Fitting a nanobody to a helix and strand edge of Hsw_0266

This site asks a binder to cover the nonpolar patches of a helix, accommodate the polar and charged side chains around them, and satisfy the exposed backbone of a neighbouring strand. The target is the UPF0102 protein Hsw_0266 from Hymenobacteraceae, and the binder is a nanobody. All structures and binding effects here come from computation, and none is an experimental measurement.

Target sequence: MPTAAHQLGHDGEETALQYLLARGYKLLYRNFRHRRAEVDLIMHRGRELLVFVEVKTRSSAQYGHPEEFVTERKRQLLRLAAEHLQEELNWAGDIRFDILALSPTTQGLRIEHFEDAFW

Starting nanobody: QVQLVESGGGSVQPGESLRLSCQASGRISNYLWMAWYRQAPGKQRELVARIFFDGNTNYGDSAWGRFTISRDNTRNTVYLQMTSLNVEDTAVYYCNGLLLYDGRVTLLEEYWGRGTQVTVSS

This is the structural model for those sequences.
């Protein structure tokens, strides 16, 4: 019987969301779309911080540098989505782009949270 | 040592109710979620109900409308209230939890109880 760790890896977005909620973030949008940009999770902390989170679920635990997970085209699209949302929300706080990487282990999942991973 | 201990299983007649309990070691608030799964003979283990650390819940198709998951943080216990039981609910019911460890590396570790038998028969 495969471990539930492999199943948790396949349900990575939900696991990522619950982890971030447990760390004190609040969900604003899930699977947000603006033009061609798709953002897995948009989280916030009060009025101080708006976080655009890219969730990466891997079959192995090998991660290189965080910037290797997001292409320059993807970064451009995310910046445009962030600018759009800043205007729509009249957001006066900070904005941050994060990567949350989930890797299976024999015991469950390993989480790597790269805060401010790109801009 | 992390332990999840189920209780409350037994034999009942169709239409009756049962309440299962799962006593967790450590604080329940340290689990991202706790859940009940069940496995009938010859079938795959399936989700019955899940309760997240913030109290939100979701339910498997077989439980919808009949079963309720809840928790008591003071007693470190998660419950499954089962109503309108029928013979298809006969299974071993397992408590499951996903525990968060913060350290140099953040890990989510999954734990299972040994299970409690529920039998519904005339």
């Amino acid at each position: 019987m495969p471990t539930a760790a492999h199943q948790l890896g396949h349900d990575g977005e939900e696991t990522a969301l619950q982890y971030l909620l447990a760390r004190g973030y609040k969900l604003l949008y899930r699977n947000f779309r603006h033009r061609r940009a798709e953002v897995d999770l948009i989280m916030h902390r009060g009025r101080e911080l708006l976080v655009f989170v890219e969730v990466k679920t891997r079959s192995s635990a090998q991660y290189g540098h965080p910037e290797e997970f997001v292409t320059e085209r993807k970064r451009q699209l995310l910046r445009l989505a962030a600018e759009h949302l800043q205007e729509e929300l009249n957001w006066a706080g900070d904005i941050r782009f994060d990567i949350l990487a989930l890797s299976p282990t024999t015991q469950g999942l390993r989480i790597e949270h790269f805060e401010d991973a790109f801009w | 040592q992390v332990q999840l201990v189920e209780s409350g299983g037994g034999s009942v007649q169709p239409g009756e109710s049962l309440r299962l309990s799962c006593q967790a070691s450590g604080r329940i608030s340290n689990y991202l979620w706790m859940a009940w799964y069940r496995q009938a003979p010859g079938k795959q283990r399936e989700l019955v109900a899940r309760i997240f650390f913030d109290g939100n819940t979701n339910y498997g198709d077989s439980a919808w409308g009949r079963f309720t998951i809840s928790r008591d943080n003071t007693r470190n216990t998660v419950y499954l209230q089962m109503t309108s039981l029928n013979v298809e609910d006969t299974a071993v019911y397992y408590c499951n939890g996903l525990l968060l460890y913060d350290g140099r590396v953040t890990l989510l570790e999954e734990y299972w109880g040994r299970g409690t038998q529920v039998t519904v028969s005339s």

Numbering runs sequentially along each chain, without an antibody numbering scheme. At the start, the nanobody's L32 and W33 in CDR1 and F52 and F53 in CDR2 lie against the target helix bearing Q18, Y19, L21 and A22. CDR3 runs alongside the target strand, where nanobody T106 and L108 make backbone hydrogen bonds to target I111 and L109. Each mutant is compared with the reference, the best design so far. Swaps are always in the nanobody, and target residues are marked as such.

The mutant with L32H and L98I is predicted to bind more weakly. L32 rests on target Q18 and Y19, whereas histidine only grazes target A22. In CDR3, I98 keeps the leucine's contact with target L8. New polar contacts form elsewhere, but nanobody F53, L100 and T106 all lose packing. A poorer fit on the helix is plausible, though either swap could be responsible.

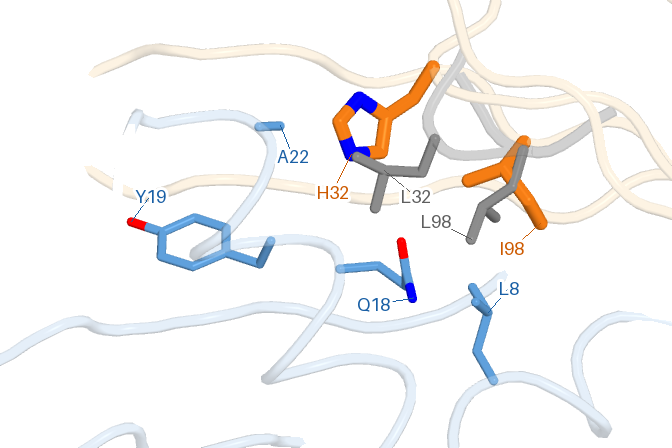
L32H and L98I near target L8, Q18, Y19 and A22, with old side chains gray, new ones orange and target residues blue. Only one of the repeated predictions is pictured each time, with dashes for its possible hydrogen bonds; the text counts only contacts that most of the models share.

T106F is predicted to be severely damaging. The threonine sits against target Y19 and I111, between helix and strand, and with phenylalanine the model finds no reliable binding mode. The ring is probably too large for this space.

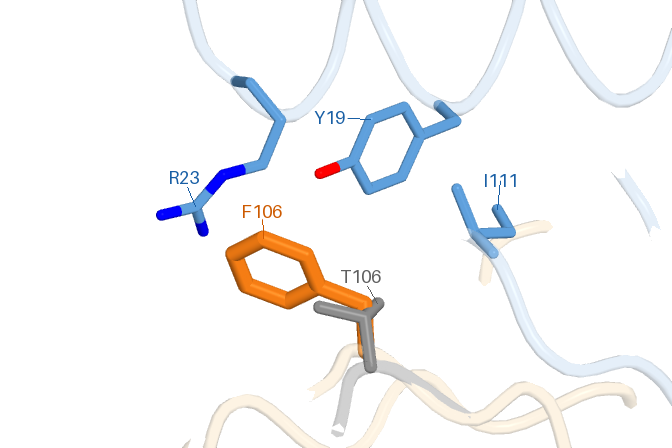
T106F beside target Y19, R23 and I111.

With L32E and L107M, computed binding goes down sharply. The leucines lie on target Q18 and Y19 and on target R110, respectively, and the mutant cannot be placed with confidence. Burying a carboxylate against the helix could be costly, but its effect cannot be separated from the methionine's.

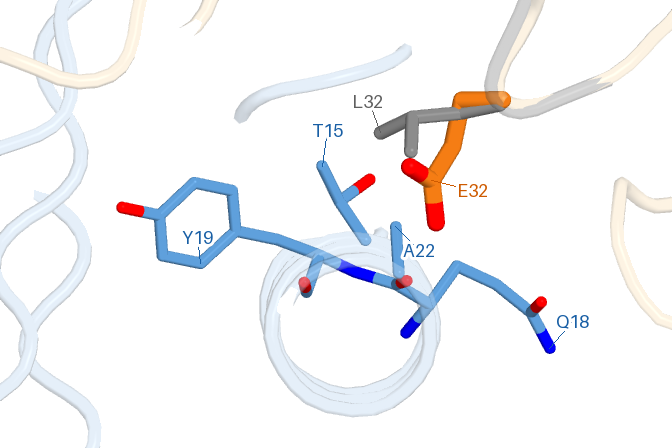
L32E, with the mutant overlaid on the earlier pose, near target T15, Q18, Y19 and A22.

D102E with T106V is predicted to be tolerated, leaving binding about the same. In CDR3, glutamate preserves the aspartate's salt bridge to target R23, and valine keeps the threonine's contacts with target Y19 and I111. Nanobody L108 stops packing against target L109. The reference stays.

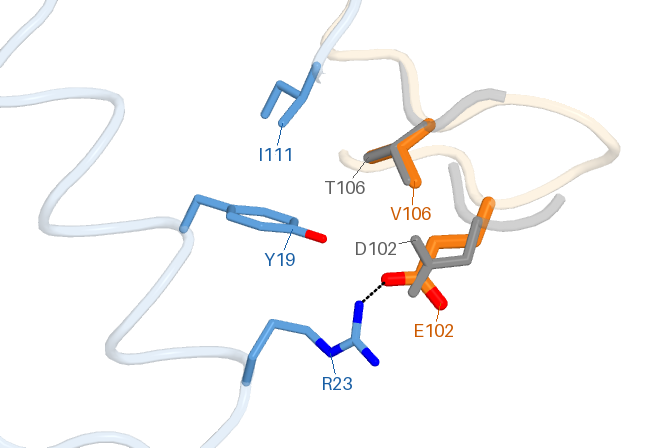
T106V and D102E with target Y19, R23 and I111.

T106V alone is predicted to bind more tightly, and becomes the reference. Its contacts are unchanged, including the backbone hydrogen bond to target I111. Valine has nearly threonine's shape with a methyl in place of the hydroxyl, which likely suits the nonpolar surroundings of target Y19 and I111. By comparison, D102E seems to have cancelled this gain in the previous mutant.

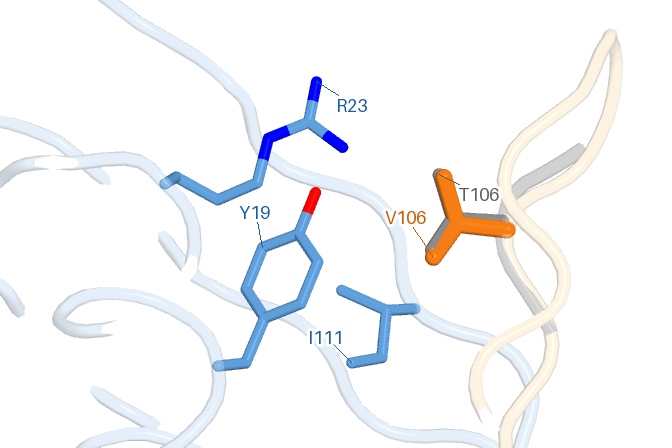
T106V beside target Y19, R23 and I111.

L107H with Y111L is expected to hurt. Histidine still lies against target R110, but the leucine at CDR3 position 111 gives up the tyrosine's contact with target Q107, and nanobody E110 loses a backbone hydrogen bond to the same residue. Looser contact at this end of the strand may outweigh the new contacts that CDR2 makes with the helix.

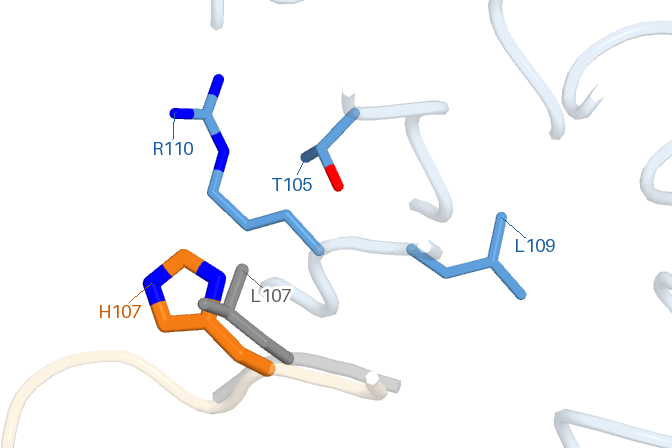
L107H near target T105, L109 and R110.

Computed binding goes down with D102N. The aspartate's salt bridge to target R23 gives way to a glancing contact. Because asparagine is almost the same size, the missing negative charge is the likely cause.

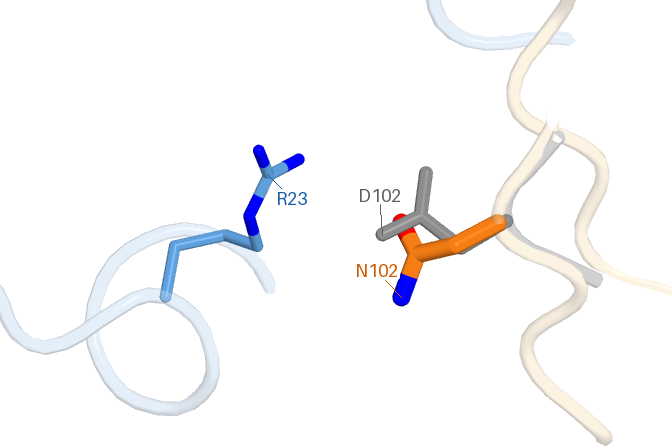
D102N and target R23.

The combination of L32Q and F52T is predicted to bind far more weakly. Both original side chains cover target Q18, with L32 also reaching target Y19, and the mutant has no convincing pose. Making both polar presumably strips too much nonpolar cover from the helix.

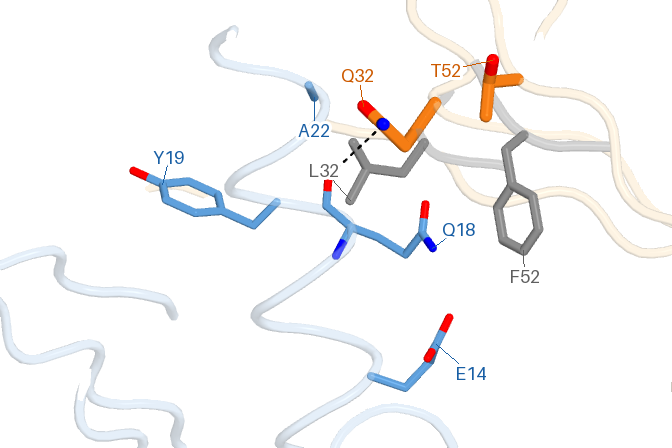
L32Q and F52T near target E14, Q18, Y19 and A22.

L108M with E110L is expected to hurt badly. In the reference, L108 touches target I111 and pairs with the backbone of target L109, while E110 hydrogen bonds to the backbone of target Q107. The new side chains may disturb this pairing, but with no trustworthy complex to inspect, that remains a guess.

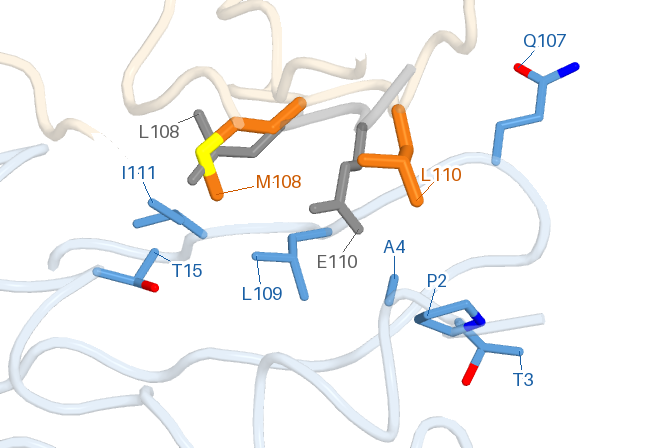
L108M and E110L among target P2, T3, A4, T15, Q107, L109 and I111.

For L100I with D102Q, computed binding drops steeply, and again no dependable pose emerges. In CDR3, L100 normally leans on target Y19. Glutamine removes the charge facing target R23, as asparagine did, and isoleucine's branching near the backbone may add a packing problem.

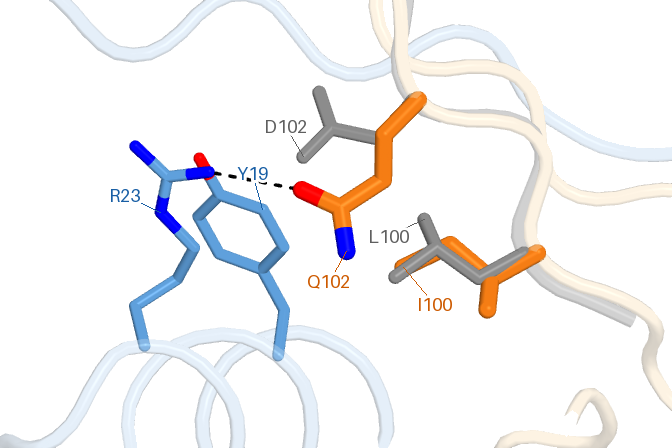
L100I and D102Q with target Y19 and R23.

V105L with E110D is predicted to be damaging. The valine in CDR3 sits against target R110, which the larger leucine hardly reaches. Aspartate hydrogen bonds to target H10 in place of the glutamate's bonds to target Q107. Both changes suggest that CDR3 sits less well along the strand.

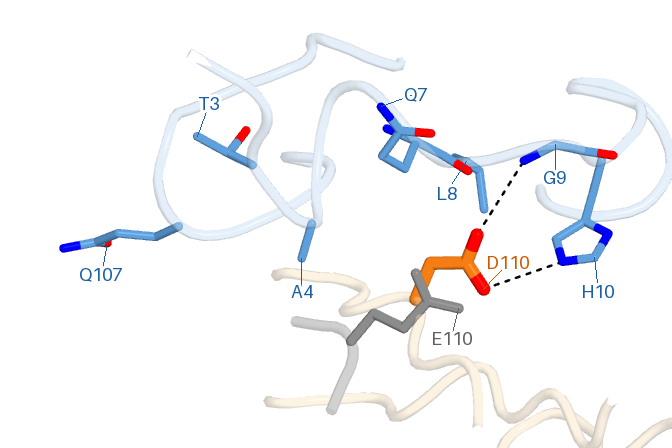
E110D near target T3, A4, Q7, L8, G9, H10 and Q107.

L108V with E109I is predicted to be advantageous, and both swaps enter the reference. Valine keeps the backbone bond to target L109 and the contact with target I111, and adds target T15. Isoleucine lies against target Q107, as the glutamate did. Nanobody W33 and F52 now reach target E14, while E110 loses its bonds to target Q107, so those bonds appear dispensable. Both new residues are beta-branched and favor an extended backbone, which may help the strand pairing, though neither is tested alone.

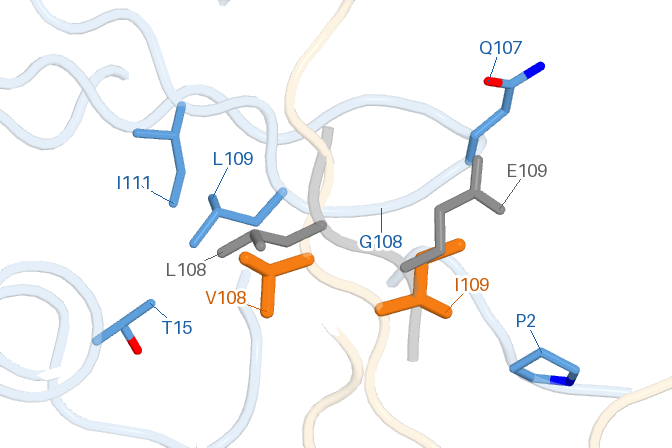
L108V and E109I among target P2, T15, Q107, G108, L109 and I111.

The mutant carrying L100I and E110F is predicted to bind much more weakly. Isoleucine still touches target Y19. Phenylalanine, replacing a glutamate that now has no steady partner, restores a backbone bond to target Q107 and lies on target G108 and L109. These added contacts do not explain the loss. L100I has now appeared in two poor mutants, which is suspicious but inconclusive.

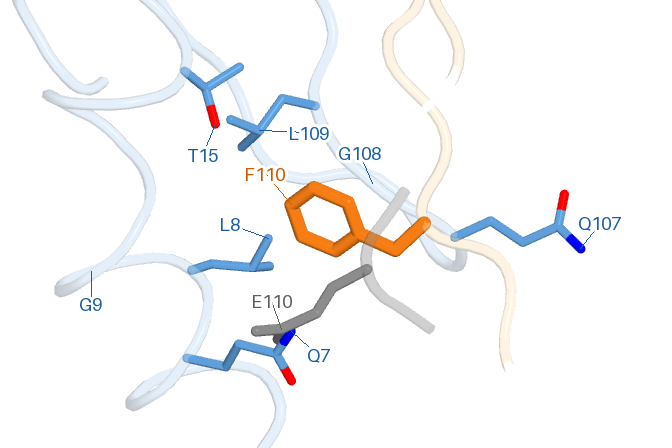
E110F near target Q7, L8, G9, T15, Q107, G108 and L109.

N30D with L107Y is expected to help, and the pair is carried into the reference. Position 30 in CDR1 makes no lasting target contact either way. Tyrosine retains the leucine's contacts with target G108 and R110 and extends to target T105 and Q107, while nanobody L98 gains target T15 and V108 gains packing on target L109. The ring's broader coverage is the natural explanation, but an indirect contribution from N30D cannot be excluded.

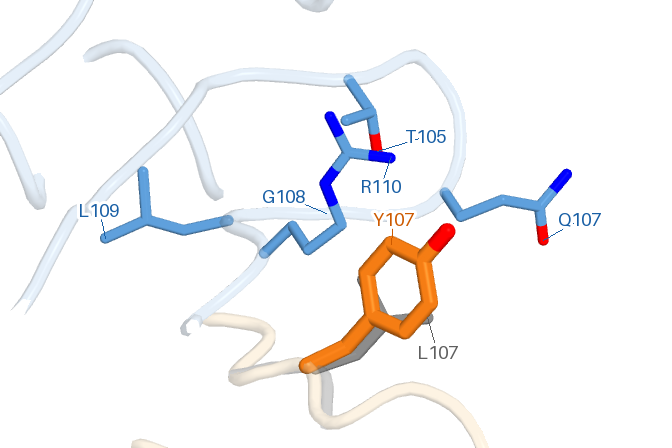
L107Y with target T105, Q107, G108, L109 and R110.

Y31F with F52Q is predicted to be strongly damaging. Neither ring at CDR1 position 31 contacts the target consistently. Glutamine keeps the contacts of F52 with target E14 and Q18 and even adds a hydrogen bond to that glutamate. The contacts alone do not account for so large a drop.

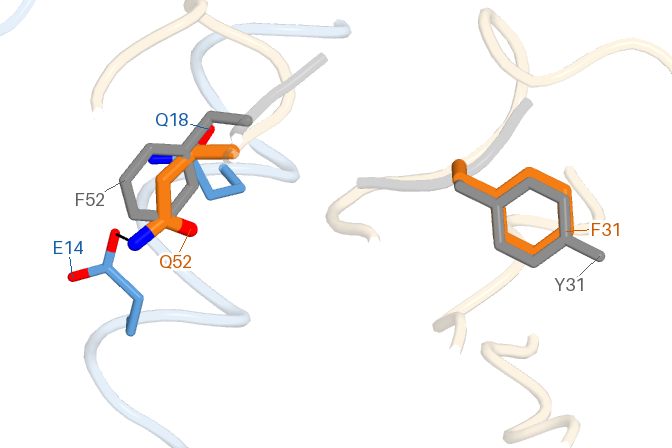
F52Q and Y31F with target E14 and Q18.

When F52Q is paired with Y101R, computed binding also goes down, though less steeply. Position 101 in CDR3 has no steady target contact before or after. Glutamine now hydrogen bonds to target Q18 but leaves target E14, and nanobody W33 and L98 lose packing on the target. Together the two mutants suggest that a hydrogen bond is a poor substitute for the ring at 52, although both carry a second swap.

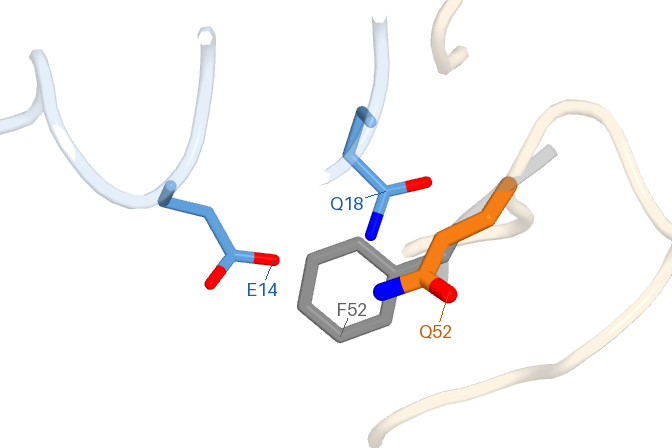
F52Q beside target E14 and Q18.

L32F with V108S is predicted to bind far more weakly, with no credible pose. Phenylalanine may crowd the leucine's place on target Q18 and Y19, while serine offers little to replace valine's packing on target T15, L109 and I111. Either could explain the result.

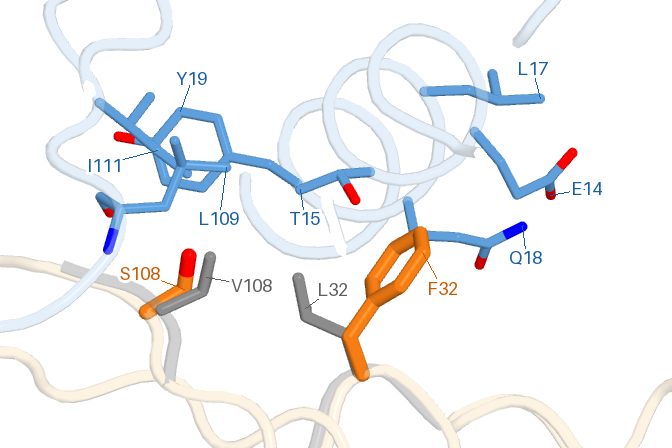
V108S and L32F, with the mutant overlaid on the earlier pose, near target E14, T15, L17, Q18, Y19, L109 and I111.

The best design overall carries N30D, T106V, L107Y, L108V and E109I. It is predicted to bind much more tightly than the starting nanobody, although confidence in its modelled interface is only moderate.

Final nanobody: QVQLVESGGGSVQPGESLRLSCQASGRISDYLWMAWYRQAPGKQRELVARIFFDGNTNYGDSAWGRFTISRDNTRNTVYLQMTSLNVEDTAVYYCNGLLLYDGRVVYVIEYWGRGTQVTVSS

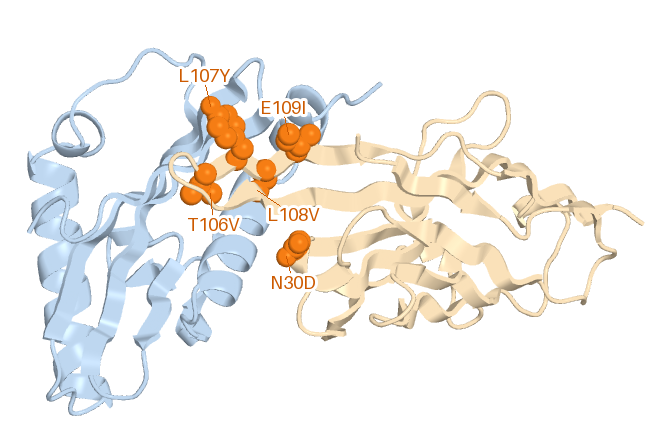
The final complex, with the target pale blue, the nanobody pale orange and side chains that differ from the start as orange spheres.

Against this target, the predictions favor a CDR3 that pairs with the backbone of target L109 and I111 and sets compact nonpolar side chains between strand and helix. That means valine at nanobody position 106, the one gain isolated by a single swap, and probably valine at 108, with tyrosine at 107 and isoleucine at 109 covering the turn around target Q107. On the helix, they favor keeping the nanobody's L32, W33, F52, F53 and L100 over the stretch from target E14 to A22. Aspartate is preferred at nanobody position 102, although its salt bridge to target R23 is not among the final model's contacts. The changes to avoid are a bulky ring at 106, a neutral amide at 102 and, on the weaker evidence of paired swaps, polar residues at 32, 52 or 108.